Client: The target is a thioredoxin-like protein from Caudoviricetes: MTKVTLFGADWCQACKLIKPLLERIADVTYINVDEDVESAAKHGVRALPTYINMDNGNRGTGSVKNLEELKKILGI

The starting binder is a nanobody: EVQLVESGGGLVQAGGSLRLSCAASGSIFSINIVGWYRQAPGKQRVVVASITSRGDIKYSNSVKGRFTISRDNAKNTVYLQMNSLKPEDTAVYYCWLEEGGYAFYWGQGTQVTVSS

The predicted pose of the binder on its target:
Amino acid sequence: MTKVTLFGADWCQACKLIKPLLERIADVTYINVDEDVESAAKHGVRALPTYINMDNGNRGTGSVKNLEELKKILGI
Amino acid sequence: EVQLVESGGGLVQAGGSLRLSCAASGSIFSINIVGWYRQAPGKQRVVVASITSRGDIKYSNSVKGRFTISRDNAKNTVYLQMNSLKPEDTAVYYCWLEEGGYAFYWGQGTQVTVSS
């Protein structure tokens, strides 16, 4: 199953909304940027939510409305 | 996507002043709130100032009366005027922006060092 890393934060409502959408199409690893600043910096993350397909390197930022848009962004 | 670039940091003696700038670029549809936070080595980040799209301004108690946030909507630029600087103000200062509830963005930061 496609592996996706999601960067978010507890105060980020869009992050909370996109997480279950991502989980329907991928194996999601969630990283809280307030707890793991170094992982966010290493991946060049300067926006929330940020989601990265670890299998192909595709990434996106911001909320999306549906799974088809999310699959397109991630190359699934 | 929005890009933020901070500038204006540097080394200054206690009691001095600096003016930070934050230029926003890219596909910006609706800004809800912009602000500044700072982070000193080994410390958690602290929001120092913010301004909403309606013009509501907030400051942390540690900078109130000394720092002034402002914006120039024509240039998509946010400023932080820092007066009466103290060694405890030493930190990396980051500009941040929330776009219409869709995303939060921040820049790479600008170093401010206040010598005693």

Where do they meet?

Consultant: Mostly on target loops. Numbering sequentially along each chain, the binder's CDR3 residues Tyr102 and Phe104 form backbone hydrogen bonds with target Ser63 and Leu48, respectively. Phe104 also rests against target Trp11, and Tyr105 against Ala47. In the framework, Trp106 covers target Val45 through Leu48 and bonds backbone to backbone with Arg46, while Arg45 touches Trp11 and forms a salt bridge with Asp34. All structures and binding effects here are computed estimates, not measurements.

Client: What do the binder swaps Y102T and F104L do to binding?

Consultant: Predicted binding becomes much weaker. Two aromatic rings go, including the one against target Trp11, and the binder has no reliable placement, so the new contacts are unknown.

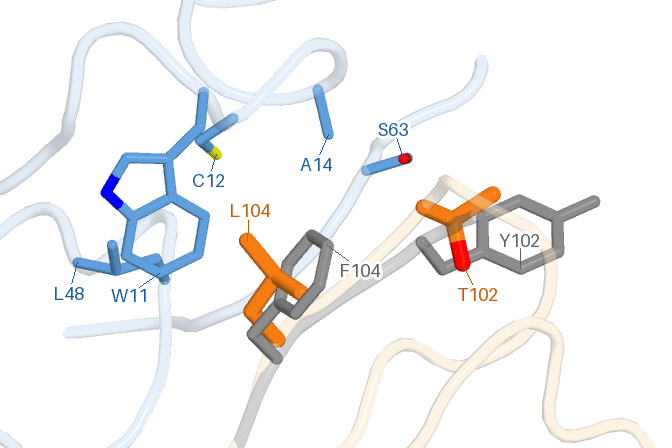
Y102T and F104L near target Trp11, Leu48 and Ser63, with old side chains gray, new ones orange and target residues blue. These views use one predicted model apiece and draw its polar contacts as dashes; only those that persist from model to model count as bonds in the text.

Client: Do Y102S and A103W push affinity up or down?

Consultant: Sharply down, by prediction. Binder Ala103 only grazes target Leu48, Pro49 and Gly62, and tryptophan may be too bulky there. But Tyr102 changes too, and the pose is too uncertain to assign blame.

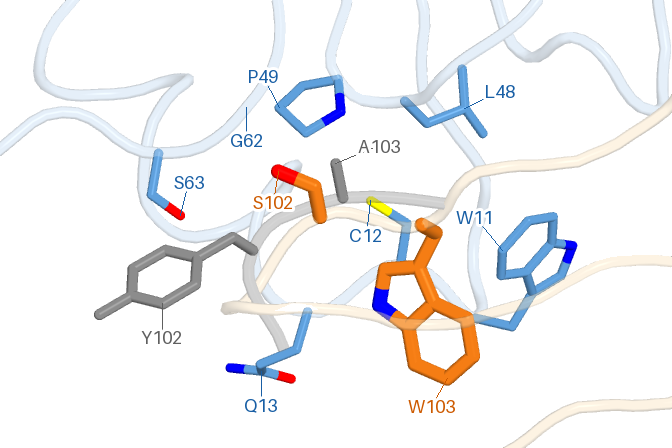
Y102S and A103W near target Leu48, Pro49, Gly62 and Ser63.

Client: Would you keep or drop R54E with D56R?

Consultant: Either way; predicted binding hardly shifts. These CDR2 charge reversals make no steady target contact before or after. Binder Arg45 loses its contact with Trp11, at no evident cost. The starting design remains the running best.

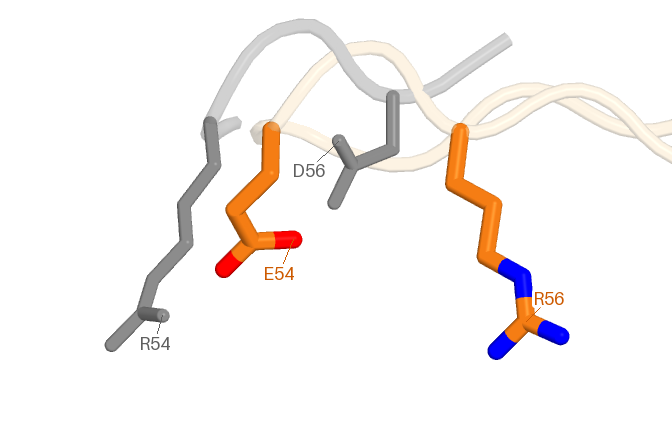
R54E and D56R, with no target residue close enough to draw.

Client: Do I33Y and Y102L compromise recognition?

Consultant: Yes, predicted recognition suffers. Position 33, in CDR1, stays off the target. Leu102 keeps the backbone bond and now leans on target Ser63, while Phe104 gains contact with Cys12. Those added contacts don't explain the decline.

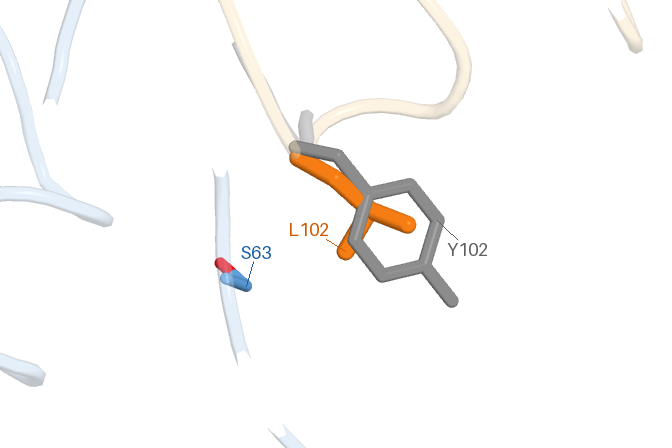
Y102L beside target Ser63.

Client: What follows from Y102L with F104N?

Consultant: Much weaker predicted binding, with no dependable pose. Leu102 allowed one in the previous design, so I suspect Asn104, a small polar substitute for the ring against target Trp11.

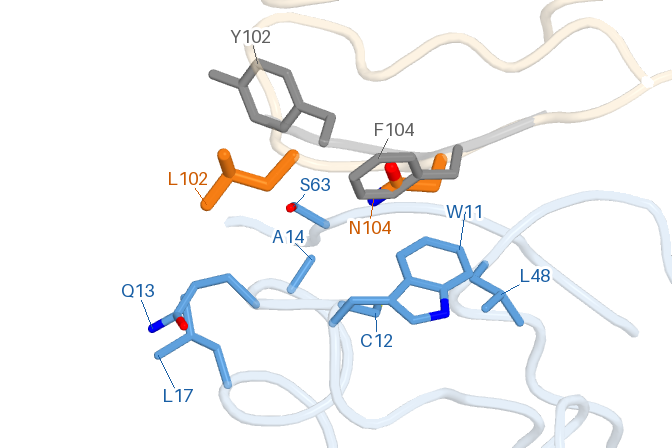
Y102L and F104N near target Trp11, Leu48 and Ser63.

Client: Which way do F104G and Y105F move affinity?

Consultant: Far down in the prediction, and the binder's position becomes uncertain. Phe105 lacks only the hydroxyl of the tyrosine that met target Ala47. Gly104 removes a whole side chain and loosens the backbone, making it the likelier cause.

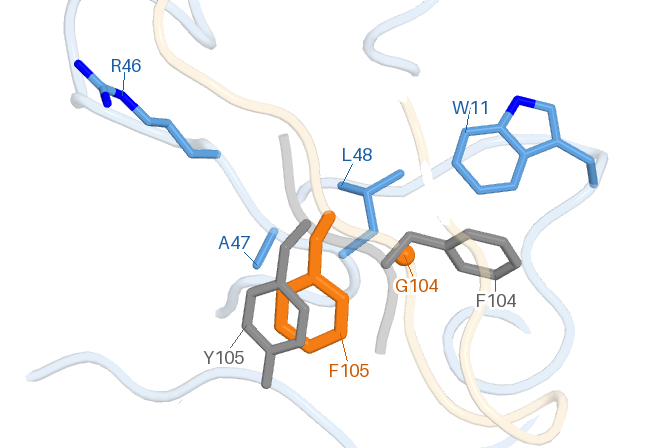
F104G and Y105F near target Trp11, Ala47 and Leu48.

Client: Keep or drop Y102W with F104A?

Consultant: Drop it; predicted binding suffers badly, and no clear pose emerges. A larger ring at 102 apparently cannot compensate for leaving only a methyl group to meet target Trp11, and may do harm itself.

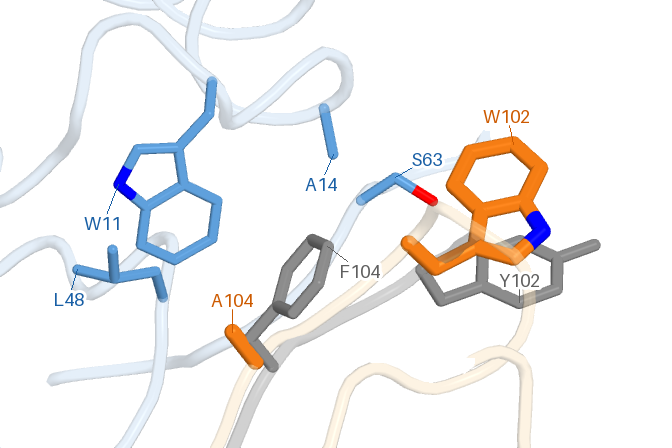
Y102W and F104A near target Trp11, Leu48 and Ser63.

Client: Is recognition compromised by G101Y and F104L?

Consultant: Yes, it is predicted to worsen. Binder Gly101 only brushes target Ala14, whereas Tyr101 reaches Gln13. Leu104 retains the Trp11 contact and the Leu48 backbone bond. Perhaps leucine fits Trp11 less well than a flat ring, or the loop misses glycine's flexibility.

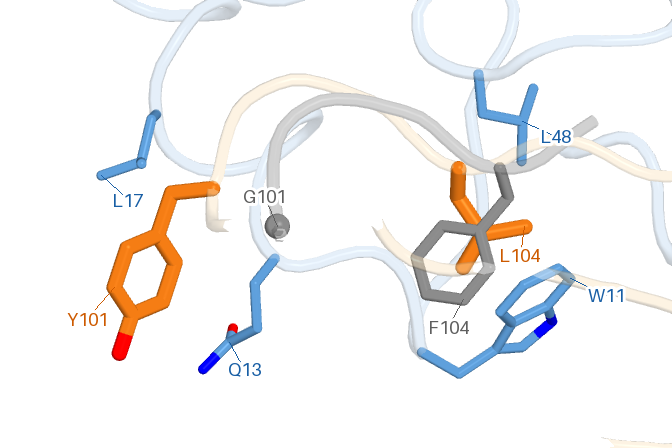
G101Y and F104L near target Trp11, Gln13 and Leu48.

Client: What consequence do Y102H and F104Y have?

Consultant: Predicted binding becomes stronger, making this the running best. His102 keeps the backbone bond, nestles against target Gly62 and Ser63, and adds hydrogen bonding to Ser63, including its backbone. Histidine's ring nitrogens can donate or accept such bonds, which suits this polar spot. Tyr104 preserves the ring against Trp11 and the Leu48 bond, and also touches Cys12. Either swap could contribute.

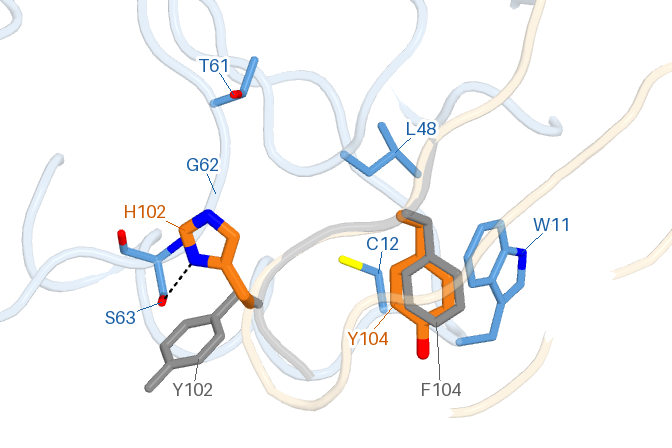
Y102H and F104Y near target Trp11, Cys12, Leu48, Gly62 and Ser63.

Client: What is your opinion of I33T with Y105H: affinity up or down?

Consultant: Up, by prediction, and both swaps join the running best. Position 33 still has no steady target contact, and His105 rests on target Ala47 as tyrosine did. Both side chains become smaller and more polar, but the contacts don't explain the gain.

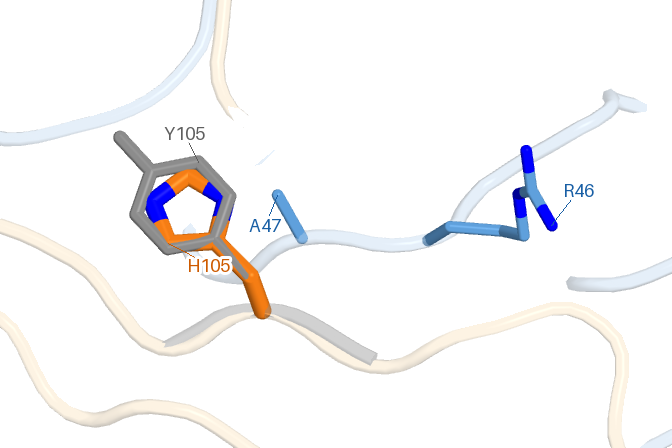
Y105H near target Arg46 and Ala47.

Client: Would you keep E99D with Y104F?

Consultant: Either way; predicted binding is about level, so the running best stands. CDR3 position 99 stays clear of the target with either acid. Phe104 loses target Cys12 but holds Trp11 and Leu48, suggesting that tyrosine's hydroxyl is dispensable.

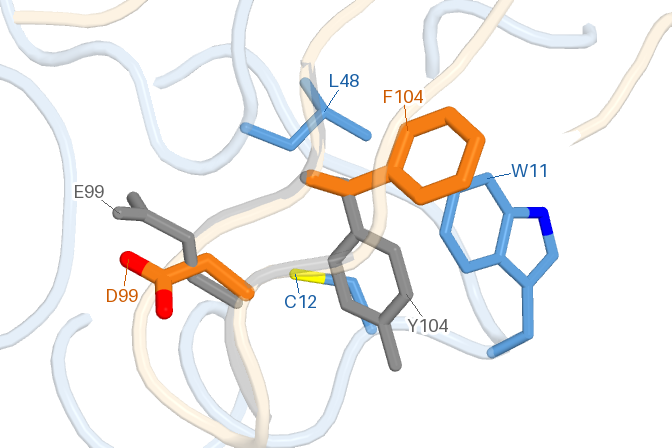
E99D and Y104F near target Trp11, Cys12 and Leu48.

Client: Do G100T and Y104F compromise recognition?

Consultant: No, predicted recognition improves, and this becomes the running best. Phe104 again gives up only target Cys12, and neither Gly100 nor Thr100 makes steady contact. Since Y104F brought no gain alongside E99D, threonine may help by restraining CDR3, though it never appears alone.

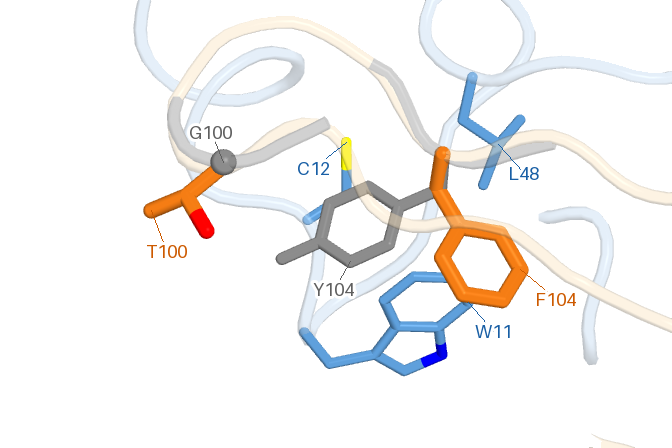
G100T and Y104F near target Trp11, Cys12 and Leu48.

Client: What happens to binding with G101T and F104S?

Consultant: It is expected to become much weaker. Thr101 skims target Ala14 and Ser63 as glycine did, and Ser104 still touches Trp11 and bonds to Leu48. The partners are unchanged, but serine presumably covers far less of Trp11.

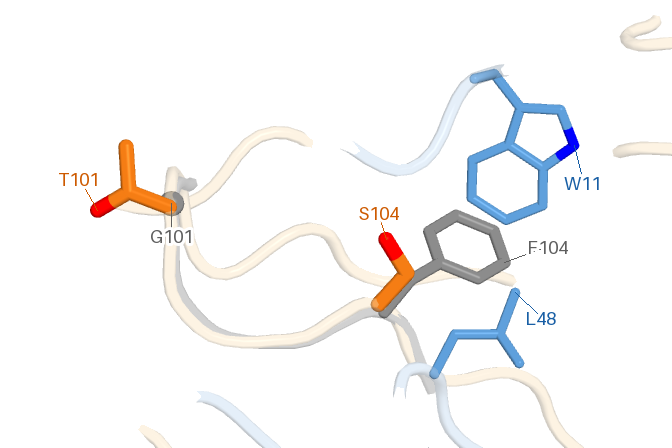
G101T and F104S near target Trp11 and Leu48.

Client: Up or down for G101K with F104L?

Consultant: Steeply down, as modelled. Leu104 keeps target Trp11 and Leu48, but Lys101 only grazes Ser63, and binder His102 loses its added hydrogen bonding to that serine. The swaps may disturb the loop as well as removing a ring.

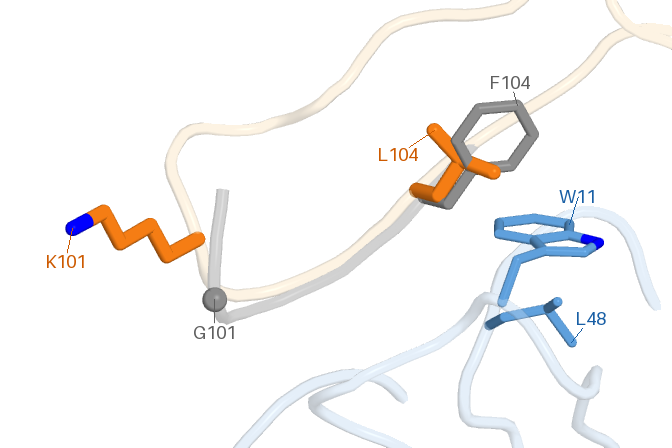
G101K and F104L near target Trp11 and Leu48.

Client: Should I keep A103W with F104L?

Consultant: Drop it; predicted binding falls greatly. Binder Ala103 lightly touches target Leu48 and Gly62, and once again a design with Trp103 has no trustworthy pose. Crowding is plausible, though Leu104 may share the blame.

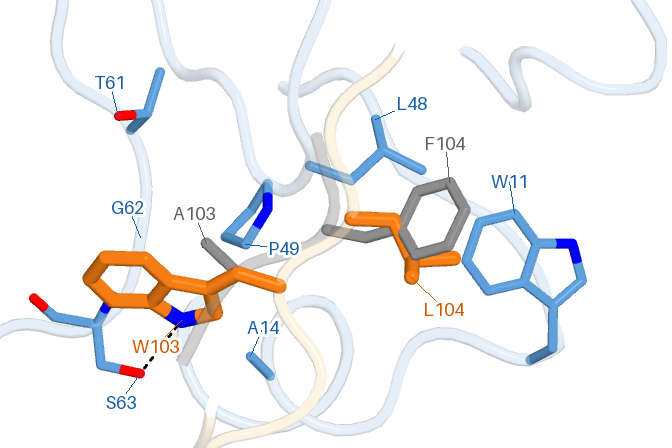
A103W and F104L near target Trp11, Leu48, Pro49 and Gly62.

Client: Do H102L and F104R compromise recognition?

Consultant: Yes, severely in the prediction, leaving the binder's placement unresolved. Leucine's side chain cannot hydrogen-bond to target Ser63, and arginine brings a flexible, charged chain where a hydrophobic ring met Trp11.

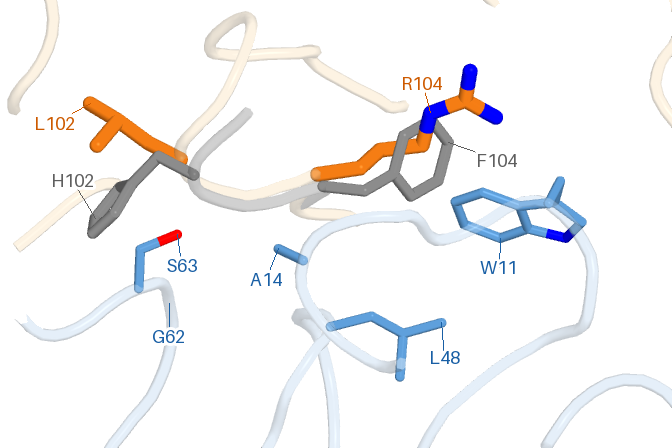
H102L and F104R near target Trp11, Leu48, Gly62 and Ser63.

Client: Which design is best overall?

Consultant: The one carrying I33T, G100T, Y102H and Y105H, with Phe104 restored. It has a confidently modelled interface and is predicted to bind far better than the start.

Its sequence is: EVQLVESGGGLVQAGGSLRLSCAASGSIFSINTVGWYRQAPGKQRVVVASITSRGDIKYSNSVKGRFTISRDNAKNTVYLQMNSLKPEDTAVYYCWLEETGHAFHWGQGTQVTVSS

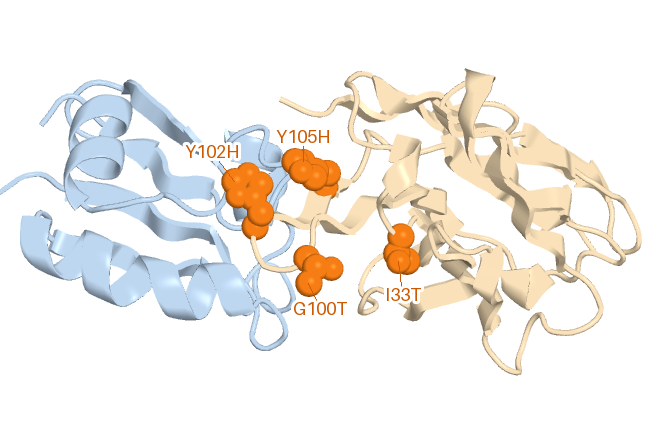
The final complex, with the target pale blue, the binder pale orange and side chains that differ from the start as orange spheres.

Client: What does this target want from a binder?

Consultant: The predictions favor a CDR3 whose backbone bonds to target Ser63 and Leu48, with histidine at 102 for further bonding to Ser63 and phenylalanine or tyrosine at 104 against Trp11. They favor a ring at 105 on Ala47, histidine in the best design. Framework Trp106 along target Val45 to Leu48 and Arg45 paired with target Asp34 complete the interface, though neither is varied. Thr33 and Thr100 accompany gains without steady contacts.

Avoid a nonaromatic residue at 104, since every such design is predicted to bind worse. Keeping Gly101 and Ala103 small also looks prudent. Because all swaps come in pairs, these single-position preferences remain inferences.